# Refining an antibody interface against Cas2

The target, CRISPR-associated endoribonuclease Cas2 from Mycoplasmoidaceae: MRIIVMFDLPCTESKERKEYTIFHKELIKNGYTMIQYSIYSKIINFKEKTDSEIDKLKRKLPNDGNIRVLVITDKQYSDMRVILGNKNINEIYNSSERYVKI

The starting antibody Fv: VH: QVQLPESGPRLVKPSETLSLTCSVSGESINSQLAAWTWIRQHPGKGLEWIGNIFYNGNTNYSPSLKTRLTISIDTSKNQFYLRLNSATAADTAVYYCARWSIFMAGDVILYSGNPVWGQGTTVTVSS VL: DIVMTQSPLSLPVTPGEPASISCRSSQSFDDSDGFGLFDWYLQKPGQSPQLLIYLDDITASGVPDRFSGSGSGTYFTLKISRVEAEDVGVYYCMQSTQLPLTFGQGTKVEIK

Co-folded model of the target and the binder:
């Protein structure tokens, strides 16, 4: 299972950018990997762990913005299509499939 | 595994252009999550950030080097380059390329650490 | 430019004992635009620098948990709970809050 965290946070004032940075740091500390700007993923063993993961994130929420959480299967994650650009190194190492091309 | 070997002349004459190539493997240089970076280390001294280039060709340069410095990118070769004009003995250093992780908070780019470093190449500027 | 000042510049250590290195910034990161990003690097002899700690206190992947970072304002500390012989080299602090990215002058750690 993969938990996907997606957000849109205000970042125009210095206090807002500080809160953005704190939330980014909190995601990294809880084992999330950034796959795009403001889109993070984490492998979880069971769907039942979703509420505990959300509760961990709620401890250090920014004061404003929109944060969404979606749980998908490893198969659904691996089937994600990149229609512009390339997968970054974090996606390559967190994939259920190994893409080692010479 | 991302690898970033540096290549180029090891000896440069004063007033000539110092030119280096960083060849990136294991990741596309077209990554939006990276700043493709040059760092140097002078003999017996610490580390100095030179500048970086992003996938879209935008650059940030150290103010002390900006007037002599050009960093460029070639996505078809998966390479980025350093050119430092009018070399002097003060430019003698070990030159590293690095992949620096970034994220954006609005329009502000934040350099979040977690770099991958090349092995470094020594460039000597002397007659 | 933000100046990063390390102390001590030379640190002889005995394996098994704790060690601590400090770094002071010329500007506070706590009150800057919320972007206080502070790293610690180890450069072992003949090697490229290696990330130990990033984002002030996050241990990098593969780095032993005997390494820890802390600090706020203008003052930041790297601690090694039990020094090992493999920990010798030059330690650098770095700020990535604003350009240019700037490093401390280094702390040489060596066995007594």
């Amino acid at each position: 299972m993969r938990i996907i965290v997606m957000f849109d946070l205000p970042c125009t004032e210095s206090k807002e950018r500080k809160e953005y940075t704190i939330f980014h740091k909190e995601l990294i500390k809880n084992g999330y990997t950034m796959i795009q700007y403001s889109i993070y993923s984490k492998i979880i063993n069971f769907k039942e762990k979703t509420d505990s993961e959300i509760d961990k994130l709620k401890r250090k929420l920014p004061n404003d913005g929109n944060i969404r959480v979606l749980v998908i299967t490893d198969k659904q994650y691996s089937d994600m299509r990149v229609i512009l650009g390339n997968k970054n190194i974090n996606e390559i190492y967190n994939s259920s499939e190994r893409y080692v091309k010479i | 595994q991302v690898q970033l070997p540096e290549s180029g002349p090891r000896l440069v004459k004063p007033s000539e252009t110092l030119s280096l190539t960083c060849s990136v493997s294991g990741e596309s240089i077209n990554s939006q999550l990276a700043a493709w970076t040059w760092i140097r280390q002078h003999p017996g001294k610490g580390l100095e950030w030179i500048g970086n280039i992003f996938y879209n060709g935008n650059t940030n340069y150290s103010p002390s080097l900006k007037t002599r410095l050009t960093i460029s990118i070639d996505t078809s070769k998966n390479q980025f380059y350093l050119r430092l004009n009018s070399a002097t003995a003060a430019d003698t250093a070990v030159y590293y390329c690095a992949r620096w992780s970034i994220f954006m908070a609005g329009d502000v780019i934040l350099y979040s650490g977690n770099p991958v470093w090349g092995q470094g190449t020594t460039v000597t500027v002397s007659s | 430019d933000i100046v990063m000042t390390q102390s001590p510049l030379s640190l002889p250590v005995t394996p098994g004992e704790p060690a601590s290195i400090s770094c002071r910034s010329s500007q506070s990161f706590d009150d800057s635009d919320g972007f206080g990003l502070f790293d610690w690097y180890l450069q072992k002899p003949g090697q490229s620098p290696q990330l130990l700690i990033y984002l002030d206190d996050i241990t990098a992947s593969g780095v032993p948990d005997r390494f820890s970072g802390s600090g706020s304002g203008t003052y930041f500390t790297l601690k090694i709970s039990r020094v090992e012989a493999e920990d010798v080299g030059v330690y650098y602090c770095m700020q990535s809050t604003q350009l240019p990215l700037t490093f401390g002058q280094g702390t040489k750690v060596e066995i007594k």

Heavy- and light-chain residues carry the prefixes H: and L:, target residues carry none, and numbering is sequential along each chain. The site includes a basic helical face from R17 to K29, the segment M34 to Y37, and a patch from N86 to I89. Initially, the light chain meets the helix, CDR-H1 covers the segment and patch, and CDR-H3 bridges helix and segment. All structures here are modelled, so every effect on binding is a prediction, not a measurement.

## The strand and the helical face

The first candidate, H:L33Y, replaces a leucine lying against M34, I35, Q36, Y37 and N88. For this binder, the swap is predicted to be binding-neutral and is not kept. Tyrosine loses M34 and I35, but new contacts from H:N30 to N86 and H:A105 to R17 may compensate.

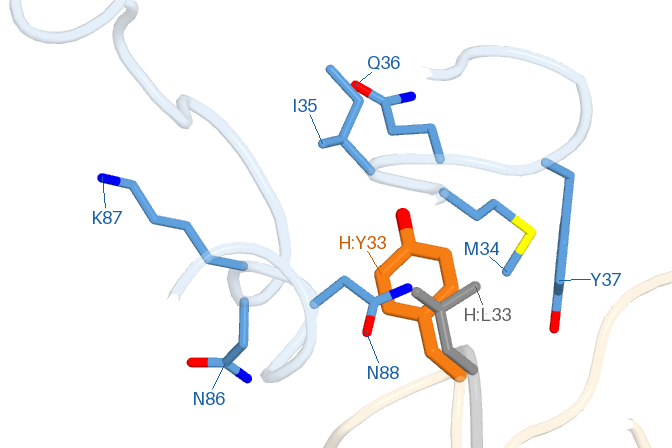
H:L33Y beside M34 to Y37 and N88, with the old side chain gray, the new one orange and target residues blue. Here and below, any dashes link polar atoms that lie close in one sampled model; the description keeps to bonds found in a majority of the models.

The next candidate pairs H:M104K with L:D33P. The methionine rests on Y37 and hydrogen-bonds to Y20 through a backbone group, while the aspartate forms a salt bridge with R17. Together the mutations boost predicted affinity, and this becomes the working design. Lysine preserves both contacts, its long aliphatic stem standing in for methionine. Proline gives up the salt bridge but stays against R17 and adds a backbone hydrogen bond to T21. A stiffer loop may help, though neither swap is isolated.

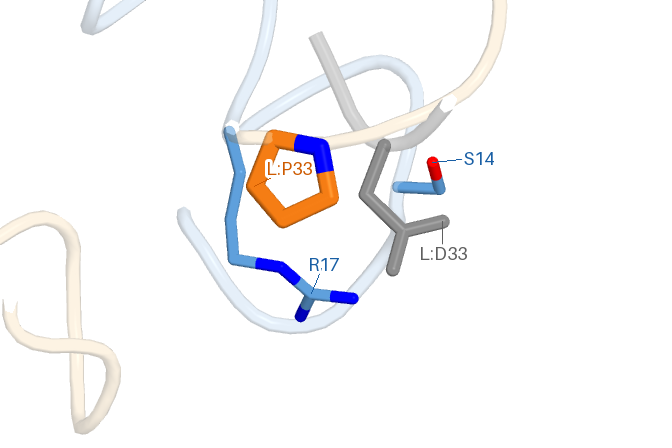
L:D33P with S14 and R17.

H:A105I, L:F35L and L:Y54D alter residues touching R17 and Y20, K18 and I22, and I28, respectively. This form of the binder is expected to grip less tightly and is dropped. The pose shifts: H:I105 and L:L35 both reach T21, but H:F103 loses it, and L:D54 finds no stable partner. Removing aromatic packing from the helix may contribute.

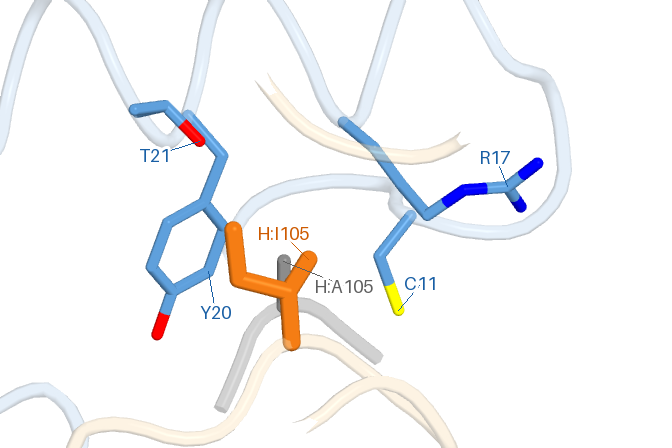
H:A105I with C11, R17, Y20 and T21.

Another candidate combines H:G26R, H:L33P and L:L37W. The glycine grazes I89 and the light-chain leucine grazes T21, whereas H:L33 has its broad footing around M34. Relative to the working design, the modelled interaction is weaker. Tryptophan settles on T21, but arginine makes no lasting contact and proline only brushes M34 and N88. The pose moves and CDR-L1 loses hydrogen bonds to K18 and T21, so the cost is plausibly shared.

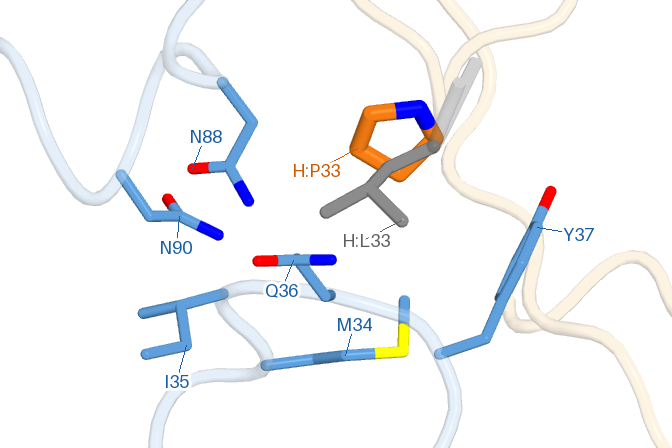
H:L33P with M34 to Y37 and N88.

H:Q32E changes a glutamine linked to Y37 by a backbone hydrogen bond. The predicted outcome for binding is essentially no change, and glutamine stays. Glutamate retains the bond and adds packing on Y37, suggesting that side-chain charge matters little here.

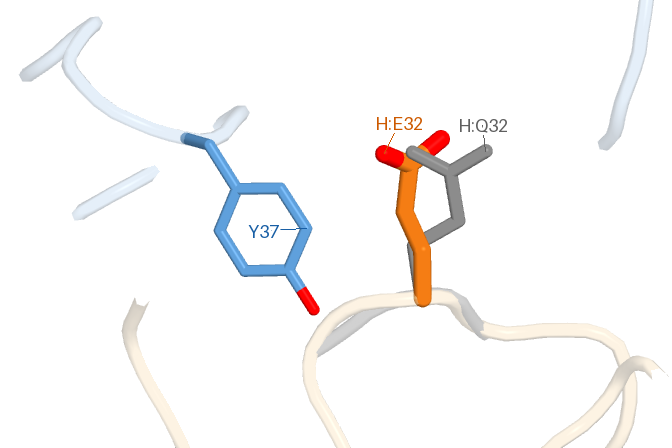
H:Q32E with Y37.

H:G26Q, L:F35R and L:L55S come next. The glycine skims I89, the phenylalanine covers K18 and I22, and the leucine lies against K25, with a backbone hydrogen bond to it. The combination likely disfavors complex formation strongly. Glutamine reaches the target's I102 and serine keeps the K25 contacts, but arginine merely grazes T21. Replacing a ring with a positive charge beside a basic helix is one possible cause.

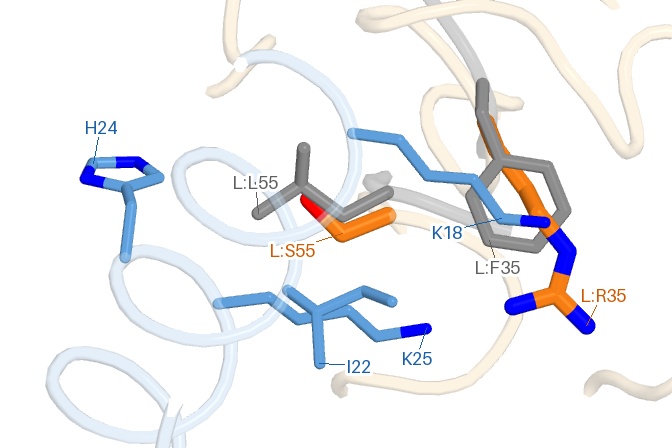
L:L55S and L:F35R with K18, I22, H24 and K25.

## Around T21, K25 and Y37

H:L110Y replaces a CDR-H3 leucine that scarcely reaches T21. The swap is predicted to help binding and joins the working design. Tyrosine packs against T21, as L:P33 and L:F35 now do, and H:V2 gains a backbone hydrogen bond to Y93. The larger ring probably fills space beside the helix, outweighing CDR-L1 contacts lost at R17 and K18.

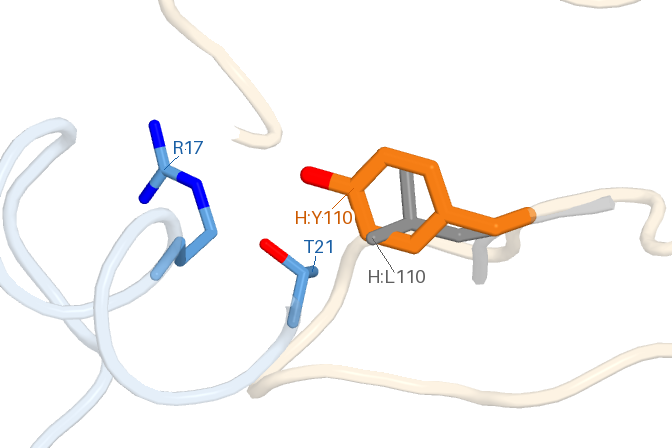
H:L110Y with R17 and T21.

L:L55V shortens the leucine that rests on K25 and shares a backbone hydrogen bond with it. The mutation severely compromises computed affinity. Valine retains both interactions, so the contacts do not explain the loss. Its branching close to the backbone may fit this position poorly.

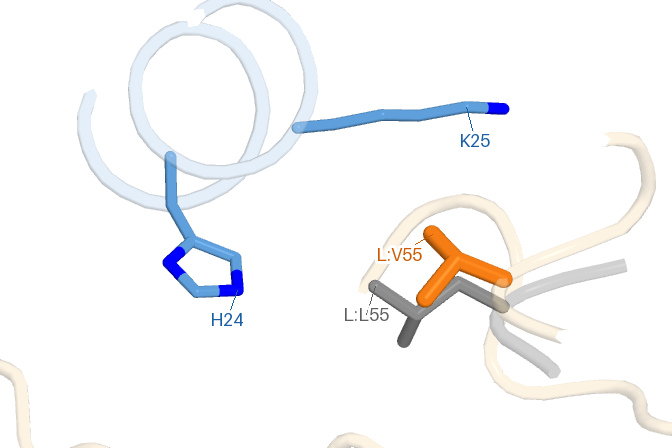
L:L55V with H24 and K25.

H:I102T accompanies L:L101F. The isoleucine lightly touches M34 and Y37, and the leucine has no consistent target contact. This form is predicted to hold the target less tightly. Threonine hydrogen-bonds to Y37 and phenylalanine remains unengaged, while the contacts from H:V2 to Y93 and H:A105 to R17 disappear. The bulkier ring may disturb neighboring loops indirectly.

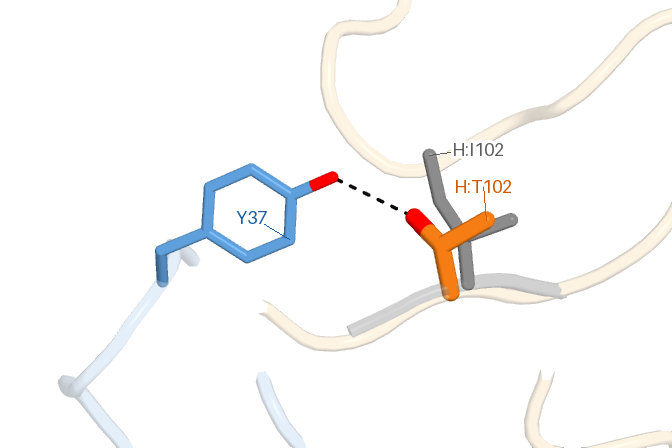
H:I102T with Y37.

## CDR-H3 and its neighboring loops

H:L33R, H:F103M and H:V108R alter the leucine spanning M34 to Y37 and N88, the phenylalanine on T21, H24 and M34, and the valine on R17. Against the working design, the predicted interaction is far weaker. No reliable pose emerges, so new contacts cannot be assigned. Putting charges into nonpolar contacts, one beside R17, is a plausible liability.

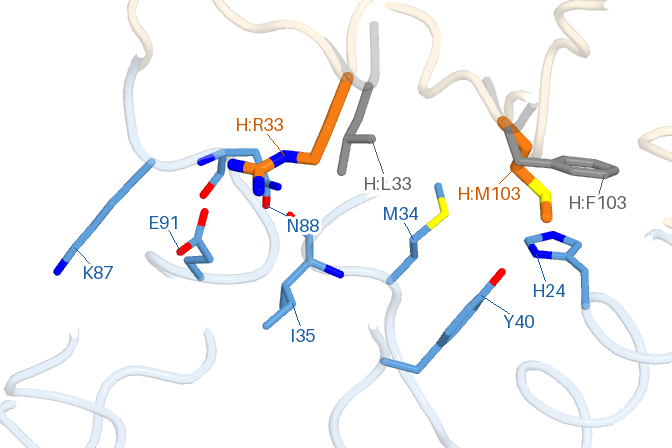
H:L33R and H:F103M laid onto the earlier design's pose, with H24, M34, I35 and N88.

H:G106F and H:V108W enlarge a glycine just touching C11 and the valine against R17. The computed result is a steep decline in binding. The rings pack on those same partners, and hydrogen bonds appear at H24 and S14. However, H:F103 leaves T21, and the bonds from H:K104 to Y20 and H:E27 to I89 vanish. Added bulk or lost glycine flexibility may distort CDR-H3.

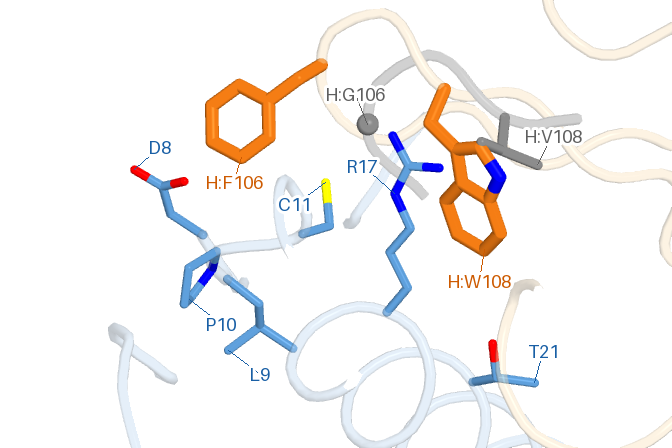
H:V108W and H:G106F with P10, C11, R17 and T21.

H:I102T now appears alone, again replacing the isoleucine that grazes M34 and Y37. It likely leaves complex formation about unaffected and is not retained. The Y37 hydrogen bond returns, and CDR-L1 gains contacts at S14, R17 and K18, while some at T21 and Y93 are lost. This points to L:L101F, alone or in combination, as the source of the earlier decline.

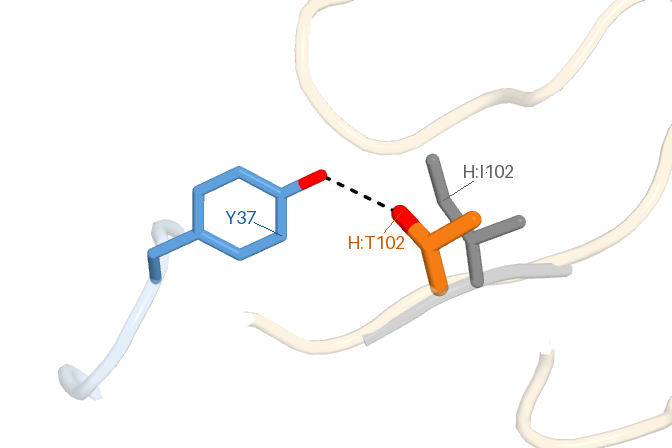
H:I102T on its own, with Y37.

H:L33I reshapes the leucine over M34 to Y37 and N88, while H:K104M reverts the lysine contacting Y20 and Y37. For this binder, the pair is expected to hinder binding. Isoleucine loses I35 and Q36, and methionine reproduces the lysine's contacts. Either could be responsible, although lysine at H:104 is also part of an earlier predicted gain.

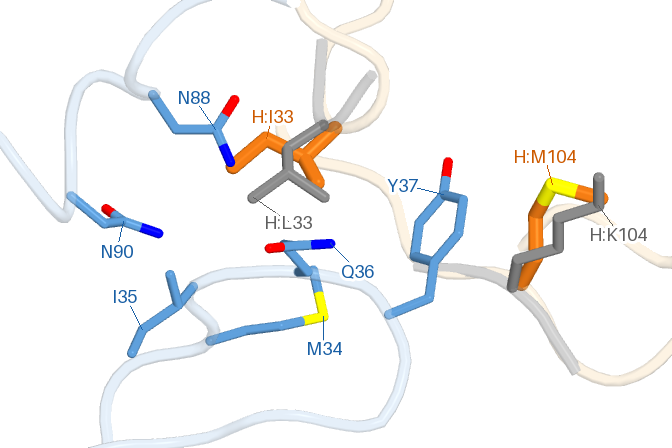
H:L33I and H:K104M with M34 to Y37 and N88.

H:N30S shortens an asparagine with only a glancing contact to N86. The mutation spares predicted affinity but is not adopted. Serine is equally peripheral, and the accompanying loss of the H:V2 bond to Y93 appears to cost little.

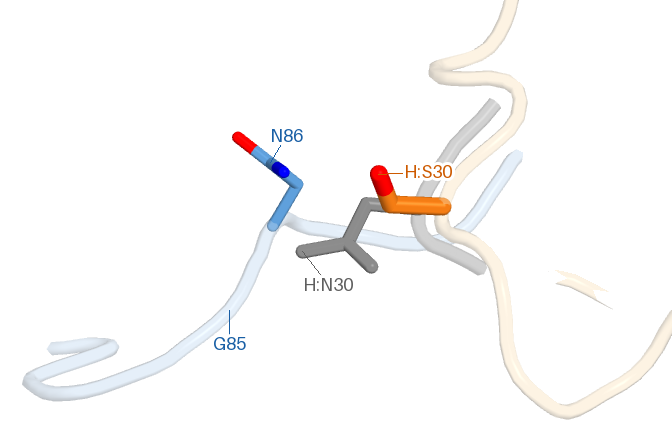
H:N30S with G85 and N86.

H:S28L, H:Y110I and L:L55F replace the serine hydrogen-bonded to N86, the tyrosine on T21 and the leucine on K25. This form has a looser modelled grip. H:L28 touches N86 without the hydrogen bond, H:I110 hardly reaches T21, and L:F55 keeps K25 while adding H24. Losing the tyrosine's packing fits its earlier benefit, but the three effects cannot be separated.

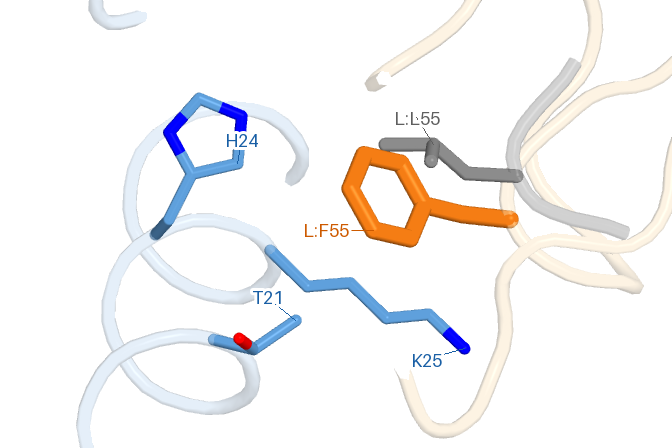
L:L55F with T21, H24 and K25.

H:S31N, H:I102T and H:A105P change a serine skimming N88, the isoleucine near M34 and Y37, and an alanine against R17 and Y20. Together they make the predicted interaction stronger, and all enter the working design. Asparagine packs on N88, threonine hydrogen-bonds to Y37, and proline adds C11 to the alanine's partners, although hydrogen bonds to Y20, I89 and Y93 are lost. Since H:I102T alone is neutral, the gain probably needs the asparagine's longer reach, the proline's compact, rigid ring, or both.

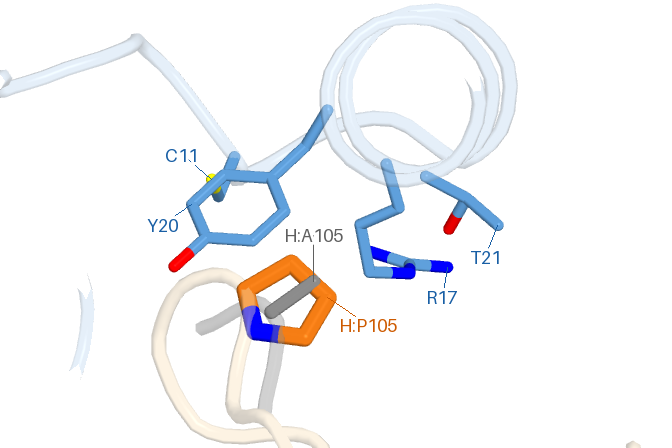
H:A105P with C11, R17, Y20 and T21.

H:N30S is tried in this new background, where the asparagine brushes G85 and N86. The predicted outcome is no appreciable change, so asparagine remains. Serine only grazes N86, again suggesting a marginal position.

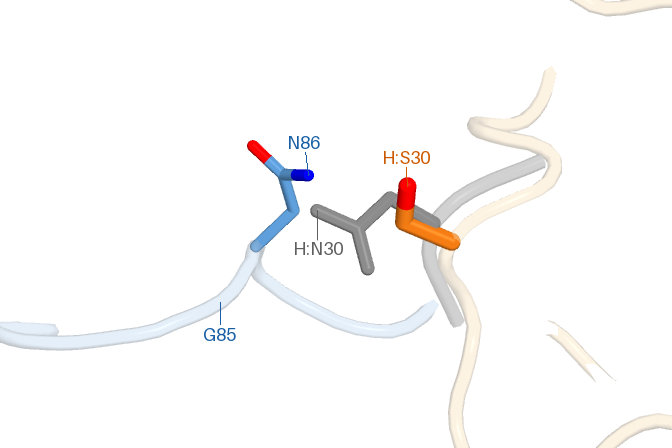
H:N30S in the updated design, with G85 and N86.

## What the target wants from a binder

The best design carries H:S31N, H:I102T, H:M104K, H:A105P, H:L110Y and L:D33P. It is predicted to bind far better than the start, with a confidently modelled interface.

Its sequence: VH: QVQLPESGPRLVKPSETLSLTCSVSGESINNQLAAWTWIRQHPGKGLEWIGNIFYNGNTNYSPSLKTRLTISIDTSKNQFYLRLNSATAADTAVYYCARWSTFKPGDVIYYSGNPVWGQGTTVTVSS VL: DIVMTQSPLSLPVTPGEPASISCRSSQSFDDSPGFGLFDWYLQKPGQSPQLLIYLDDITASGVPDRFSGSGSGTYFTLKISRVEAEDVGVYYCMQSTQLPLTFGQGTKVEIK

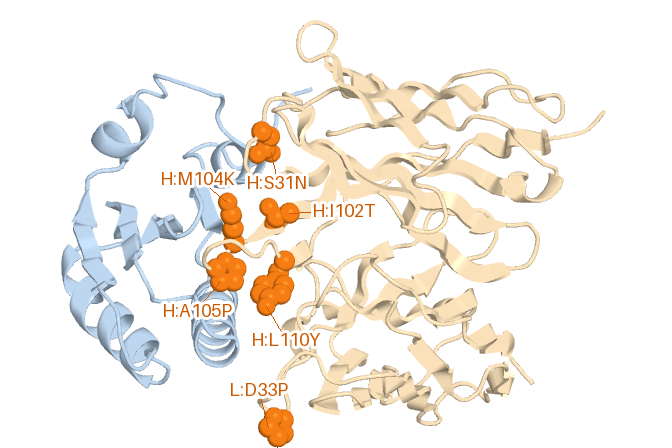
The whole final complex, with the target pale blue, the binder pale orange and side chains that differ from the start as orange spheres.

The predictions favor close packing along the helix: aromatic H:F103 over Y20, T21, H24 and nearby M34, compact H:P105 and H:V108 at R17, and L:P33 and L:F35 around K18. Tyrosine at H:110 gives the only isolated gain, although its T21 contact is not evident in the final model. Further along, leucine at L:55 is strongly preferred to valine, beside nonpolar L:I58 and the acidic L:D56 and L:D57, which complement the K25 and K29 end of the helix.

Across M34 to Y37, the models favor leucine at H:33, tolerate tyrosine there, and accommodate lysine at H:104 and threonine at H:102 against Y37. Small polar residues at H:28 and H:31 suit N86 and N88, while H:30 and H:32 accept conservative swaps.

Besides valine at L:55, the predictions discourage combinations that crowd H:106 and H:108 with large rings, put arginine into nonpolar contacts, or strip aromatic side chains from the helix, though individual blame within those combinations remains uncertain.